Tuning a nanobody against a carboxymuconolactone decarboxylase family protein

The target is a bacterial protein of the carboxymuconolactone decarboxylase family. Its site is a largely helical surface, bordered by loops and the C-terminal tail.

Target sequence: MPSQELPSHYLYERQEHREFIDAVEHLGKVVRKAGPIEEKSAHLIQLAAAIAIDSEGAAHSHVRRALACGASPEEIFHSIILLTSTLGYPTVSKALSWAEDVIPGRGDGADAMSQSPSQDLH

Starting nanobody (VHH) sequence: EVQVVESGGGLVQPGGSLRLSCAASGFTFDDDSILMGWYRQAPGNQHERVAIIFSNGKTLYPDSVKGRFTISRDNAKNTGYLQMNSLKSEDTAVYYCATVLFGGGDYDYEYWGQGTQVTVSS

The predicted pose of the binder on its target:
Amino acid sequence: MPSQELPSHYLYERQEHREFIDAVEHLGKVVRKAGPIEEKSAHLIQLAAAIAIDSEGAAHSHVRRALACGASPEEIFHSIILLTSTLGYPTVSKALSWAEDVIPGRGDGADAMSQSPSQDLH
Amino acid sequence: EVQVVESGGGLVQPGGSLRLSCAASGFTFDDDSILMGWYRQAPGNQHERVAIIFSNGKTLYPDSVKGRFTISRDNAKNTGYLQMNSLKSEDTAVYYCATVLFGGGDYDYEYWGQGTQVTVSS
């Protein structure tokens, strides 16, 4: 069985701290309905915030939810690239890989390009 | 209990077709799921995303299977499907159904099935 069956830390917190986690989940619903920004745009905004605070889990969630609200993969990647002048390329490069975790077949390394560096450096 | 269970795997000749099923219980694809998808793993490899269908009906495929595989779901039967046509030996793997459910906050719940073997061999 794959080890990725459940997001283990989040599910553990839900089991041990049910009332707290329920309140956090409810807050998310309330804030998304608090004003006129449509859901697609709200998730793209929250994706940018998730990237800025280095939250992979939140970035994955907002990519999924933006797609479910009609965002295209191209809109997702452009929203991330837009952040380069604000957050810098290393942060954006990492976030592009997070979006690729959700969107199948977008990985440049999946094609095993002969020009791809086989670097051990990080 | 939230659960997805795959069926329909088996042995098939190159060029053949196979249809996988993913039966869901403890939730509904219609109301609770952001997406469901099919992933595969050959021995020694990481999981590969091969098809995703979102709650709004949008589908995504990697180039390796685009045009050959079709993901669908039947909300009335609470069951997802992967139609695999023009199968190649490279498609031999254990195939997993996975779903991602809304968590209400900035995190989502991932659930995976146990897998079903697909073998493409002369």

Numbering runs sequentially along each chain, not by an antibody scheme. All structures and effects on binding here are computed, not measured. Each candidate changes the binder in the running best, initially the starting design.

Problem: What happens with Ser55Glu in CDR2 and Tyr107Phe in CDR3?

Solution: The candidate is predicted to bind more weakly and is dropped. Binder Ser55 only grazes target Ala68, while Tyr107 rests against target Tyr10. The variant cannot be placed reliably, and neither change can be singled out as the cause.

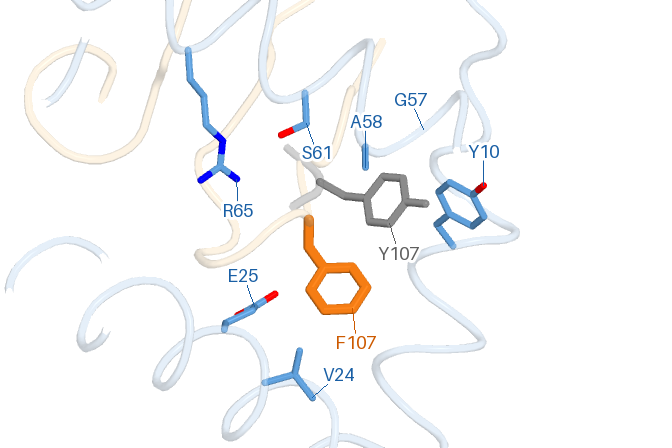
Tyr107Phe near target Tyr10, Gly57 and Ala58, with the old side chain gray, the new one orange and target residues blue. Here and below, any dashes link polar atoms that lie close in one sampled model; some don't hold up in repeat predictions, and the text doesn't count them.

Problem: How does Phe54Glu in CDR2 fare alongside Gly103Gln in CDR3?

Solution: The pair is predicted to be strongly deleterious and is discarded. Phe54 lies against target Arg64, Leu67 and Ala68, whereas Gly103 hardly meets the target. Putting a charge on that partly nonpolar patch is a plausible cause, but the changes come together and yield no dependable model.

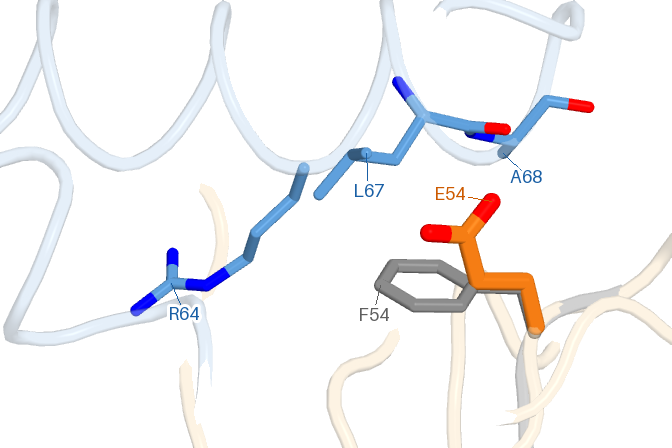
Phe54Glu laid onto the earlier design's pose, beside target Arg64, Leu67 and Ala68.

Problem: What do Tyr107Thr and Asp108Gly do together in CDR3?

Solution: They are expected to hurt badly, so the running best stands. Tyr107 contacts target Tyr10, and Asp108 hydrogen-bonds to target Ser61 and forms salt bridges with target Arg64 and Arg65. Losing a ring and a charge at once may be why no convincing complex emerges.

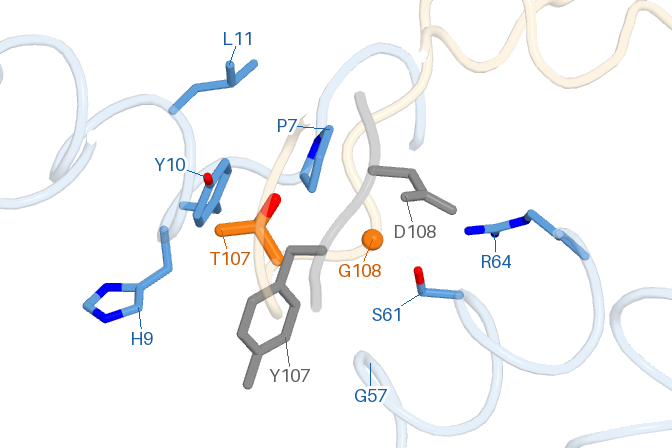
Tyr107Thr and Asp108Gly laid onto the earlier design's pose, beside target Tyr10, Ser61 and Arg64.

Problem: What follows from Leu60Met in CDR2?

Solution: The change is predicted to be neutral and is not kept. Methionine sits against target Pro104 as leucine does, suggesting that either nonpolar chain serves here. The binder shifts, with its Ile34 reaching target Arg65 and its Tyr111 leaving target Leu6.

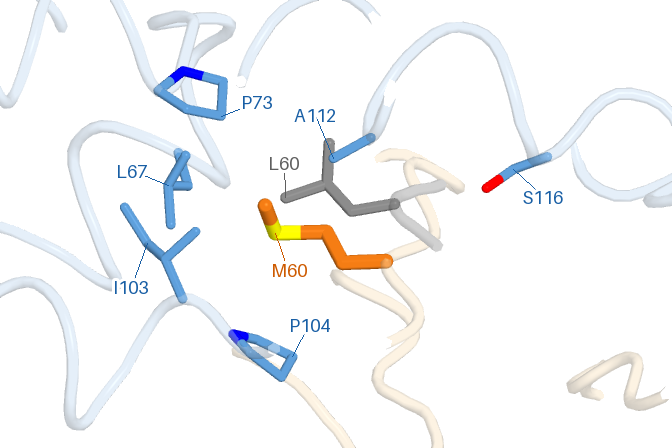
Leu60Met with target Leu67, Ile103 and Pro104.

Problem: How does the design respond to Asp108Asn in CDR3?

Solution: It is predicted to bind far more weakly, and aspartate stays. Asparagine has a similar shape but cannot form salt bridges with target Arg64 and Arg65. The variant's placement is uncertain, yet so small a substitution points to the negative charge as important.

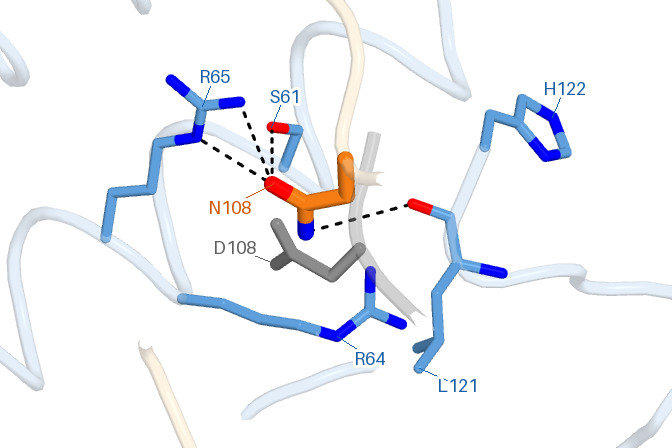
Asp108Asn with target Ser61, Arg64 and Arg65.

Problem: What is the effect of Lys58Leu in CDR2?

Solution: This candidate is predicted to bind more tightly and becomes the running best. Lysine merely skims target Leu67 and its surroundings, whereas leucine settles against Leu67, probably a better nonpolar match. Elsewhere, the backbone of binder Asp106 gains a hydrogen bond to target Ser61, and binder Tyr111 loses target Leu6.

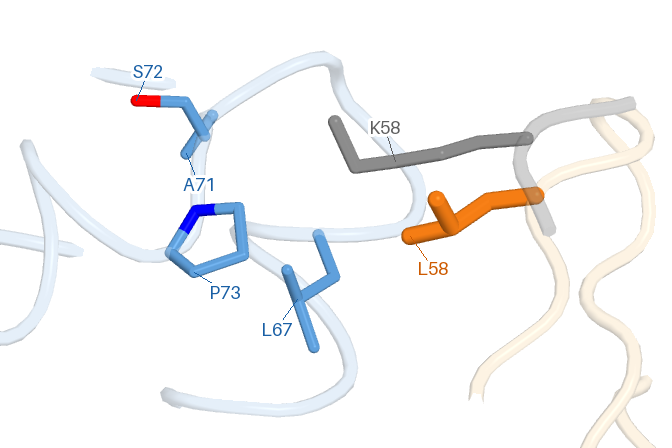
Lys58Leu with target Leu67, Ala71, Ser72 and Pro73.

Problem: What does Gly105Phe do in CDR3?

Solution: It is expected neither to help nor to hurt, and is set aside. Glycine's backbone hydrogen bond to target Arg65 gives way to a ring contact with target Val24 as the binder moves. The gain and loss may cancel.

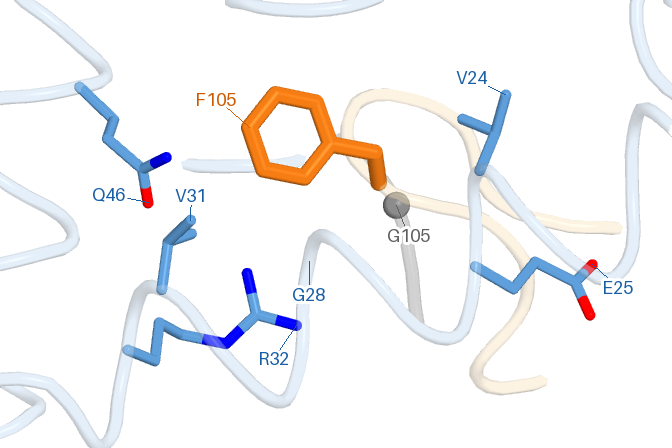
Gly105Phe with target Val24, Glu25 and Gly28.

Problem: How does Gly105Tyr fare at the same position?

Solution: It too is predicted to be neutral, so glycine remains. Tyrosine reaches target Val24 and retains the bond to target Arg65. However, backbone hydrogen bonds from binder Gly104 to target Arg32 and from binder Asp106 to target Ser61 disappear, perhaps offsetting the added contact.

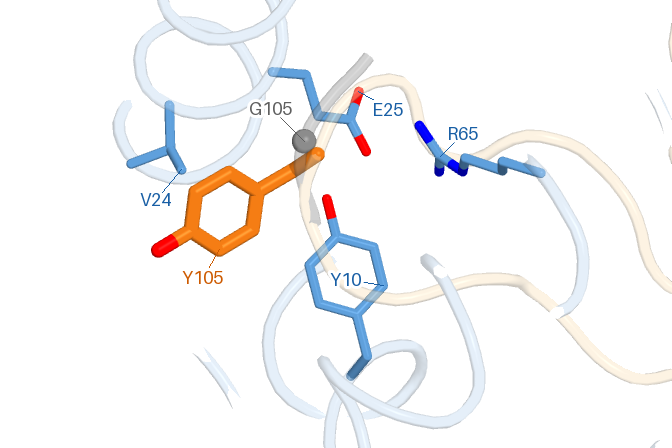
Gly105Tyr with target Val24, Glu25 and Arg65.

Problem: What comes of Asp108Trp in CDR3?

Solution: The change is predicted to be severely deleterious and is rejected. No trustworthy arrangement of the complex is found. A bulky, uncharged ring presumably cannot replace aspartate among target Ser61, Arg64 and Arg65.

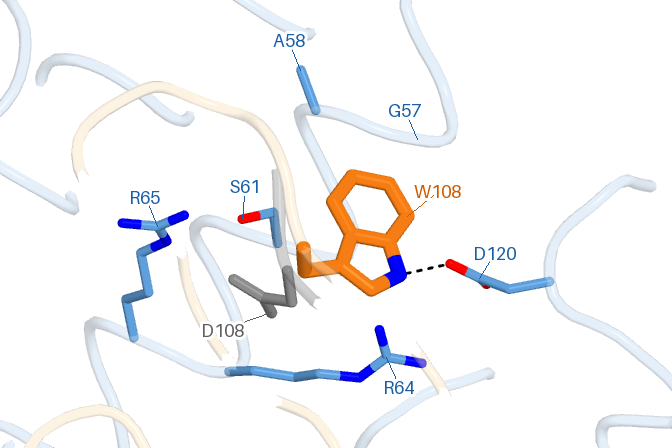
Asp108Trp with target Ser61, Arg64 and Arg65.

Problem: What about Asp108Glu?

Solution: The candidate is predicted to bind about as tightly, leaving the running best in place. In a shifted complex, glutamate holds target Ser61 and Arg64 but lacks the salt bridge to target Arg65. Of the replacements tried here, only this acidic one is tolerated, which suggests that charge matters more than exact length.

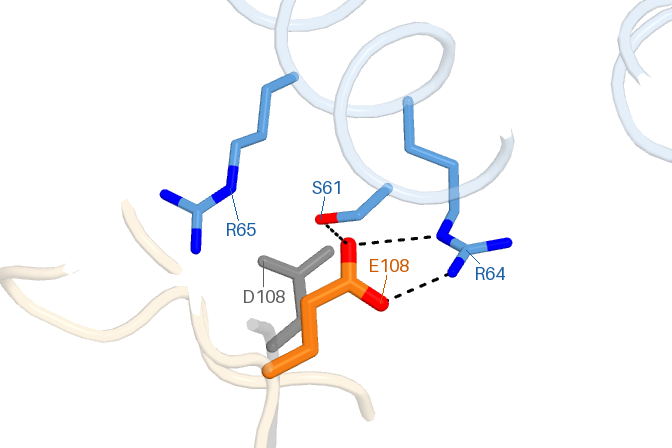
Asp108Glu with target Ser61, Arg64 and Arg65.

Problem: How does Phe102Leu in CDR3 turn out?

Solution: It is predicted to be neutral and is not adopted. Phenylalanine spans target Arg64, Arg65 and Ala68, while the smaller leucine reaches only Arg65. Hydrogen bonds elsewhere in CDR3 are lost too, but binder Ile34 now meets target Arg65 and Ala68 and may compensate.

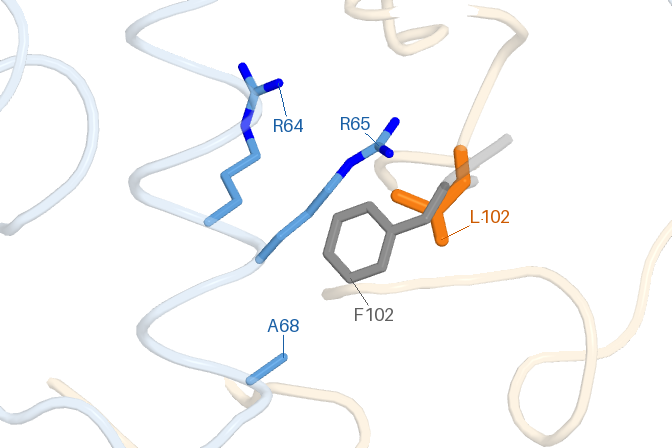
Phe102Leu with target Arg64, Arg65 and Ala68.

Problem: What happens with Tyr109Arg in CDR3?

Solution: It is expected to make little difference, and tyrosine stays. Tyrosine nestles against target Tyr10 and Leu11 and hydrogen-bonds to target Arg14 and Glu25. Arginine retains only the Leu11 contact and brings a like charge near Arg14. The contacts do not explain why this costs so little.

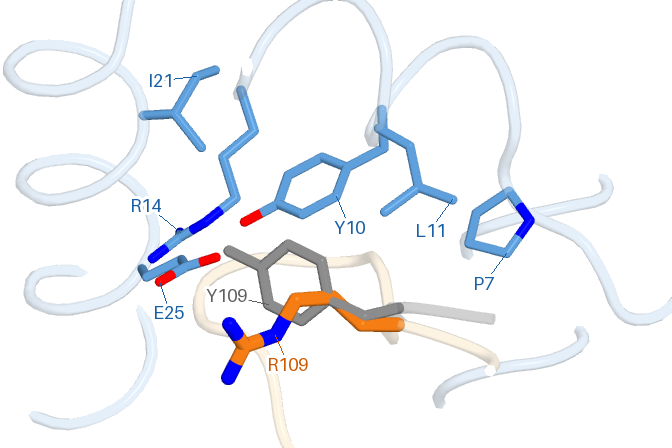
Tyr109Arg with target Tyr10, Leu11, Arg14 and Glu25.

Problem: What does Leu60Met in CDR2 do to the present running best?

Solution: The candidate is predicted to bind far more tightly and takes over as running best. Leucine's contact with target Pro104 is replaced by faint ones with target Leu67 and Val102, which hardly explains the gain. Binder framework Arg49, however, gains hydrogen bonds to the backbone of target Val102 and His122, so the benefit may be indirect. Because this change is predicted to be neutral without Lys58Leu, its value seems to depend on that neighbor.

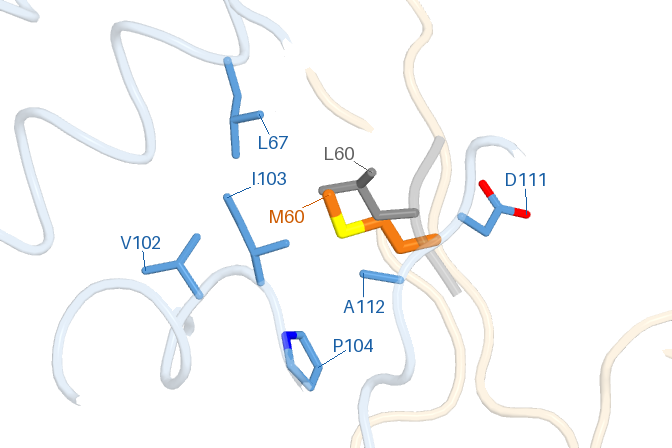
Leu60Met with target Leu67, Val102 and Pro104.

Problem: How do Phe102Arg and Gly103Asn fare together in CDR3?

Solution: The pair is predicted to be beneficial, and both are carried forward. Phe102's contact with target Arg65 goes, and arginine finds no lasting partner. Asn103 leans on target Glu25 and hydrogen-bonds through its backbone to target Arg65, residues that glycine only brushes. This may outweigh binder Ile34 and Val100 leaving target Arg64, though neither change is tested alone.

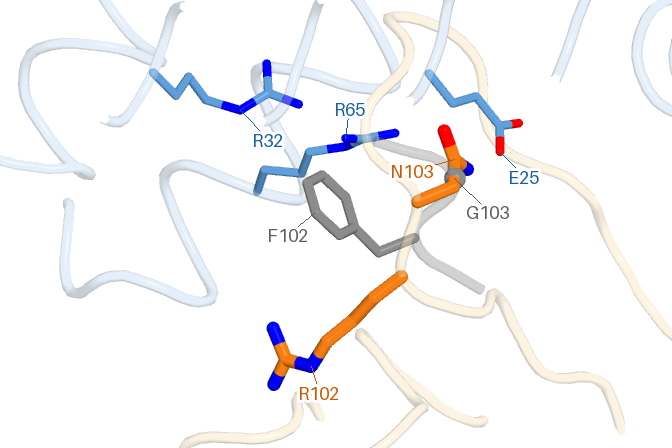
Gly103Asn and Phe102Arg with target Glu25, Arg32 and Arg65.

Problem: What follows from Ile52Met in CDR2 with Gly104Leu in CDR3?

Solution: The changes are expected to hurt greatly and are dropped. Binder position 52 is marginal to the interface with either residue. Leu104 meets target Glu25, Gly28 and Lys29 but lacks glycine's backbone hydrogen bond to target Arg32. The binder shifts, its Asn103 and Asp106 losing target Glu25 and Ser61 respectively. This suggests a disturbed CDR3, although Ile52Met may contribute.

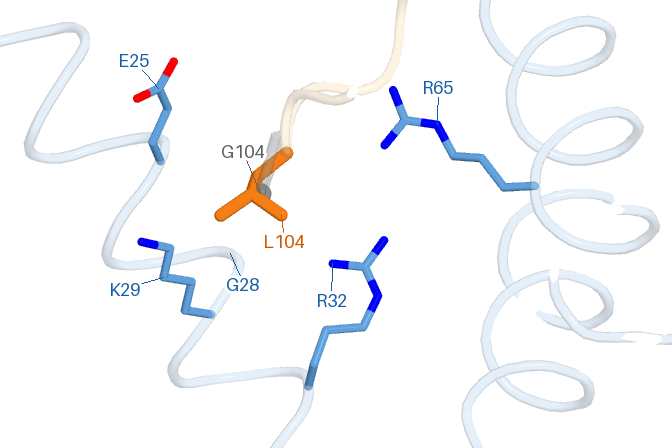
Gly104Leu with target Glu25, Gly28, Lys29 and Arg32.

Problem: What is the effect of Gly104Asn by itself?

Solution: The candidate is predicted to bind more weakly, so glycine is retained. Like leucine, asparagine contacts target Glu25, Gly28 and Lys29 and forfeits the bond to target Arg32. Since polar and nonpolar replacements make the same trade, glycine's small size or flexibility probably permits that bond.

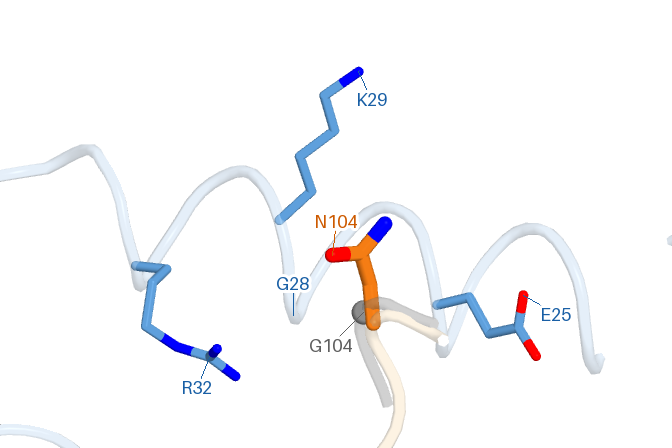
Gly104Asn with target Glu25, Gly28, Lys29 and Arg32.

Problem: How does Tyr107Phe in CDR3 fare on its own?

Solution: It is predicted to be neutral, and the running best stands. The ring stays against target Gly57 and Ala58 but loses target Tyr10 and the hydrogen bond to target Ser55. The binder shifts, and Phe107 gains a backbone hydrogen bond to target Arg65. The hydroxyl appears dispensable in this setting.

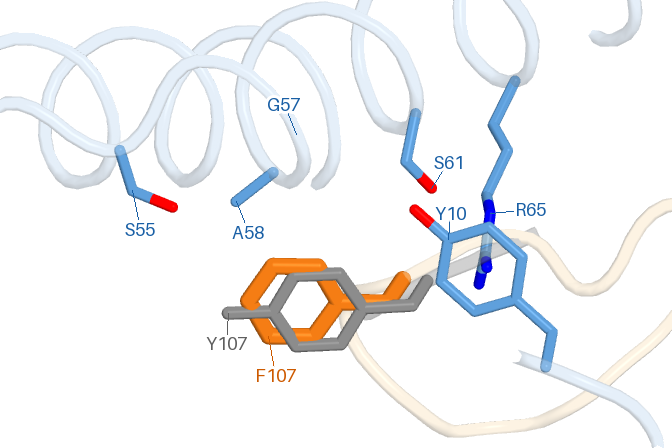
Tyr107Phe with target Tyr10, Ser55, Gly57, Ala58 and Arg65.

The overall best design carries Lys58Leu, Leu60Met, Phe102Arg and Gly103Asn. It is predicted to bind far more tightly than the starting nanobody, with a confidently modelled interface.

Final sequence: EVQVVESGGGLVQPGGSLRLSCAASGFTFDDDSILMGWYRQAPGNQHERVAIIFSNGLTMYPDSVKGRFTISRDNAKNTGYLQMNSLKSEDTAVYYCATVLRNGGDYDYEYWGQGTQVTVSS

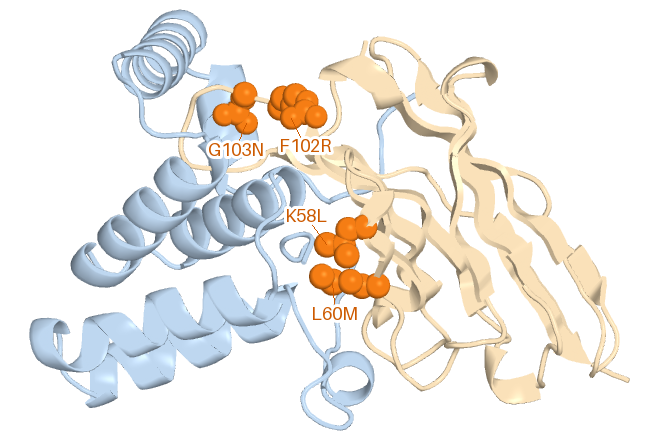
The whole final complex, with the target pale blue, the binder pale orange and the side chains that differ from the start as orange spheres.

Against this target, the predictions favor an acidic residue at binder position 108, facing target Ser61, Arg64 and Arg65. They also favor a nonpolar CDR2 surface of Phe54, Leu58 and Met60 around target Leu67, with binder Arg49 bonding to the target's backbone. In CDR3, they support Arg102 and Asn103 as a pair, and glycine at 104 beside target Arg32. Aromatic rings at binder positions 107 and 109 cover the region around target Tyr10, although arginine is tolerated at 109, and adding a ring at binder position 105 brings no predicted gain. The predictions argue against removing the charge at 108, adding a side chain at 104 and, less certainly, placing an acid at 54.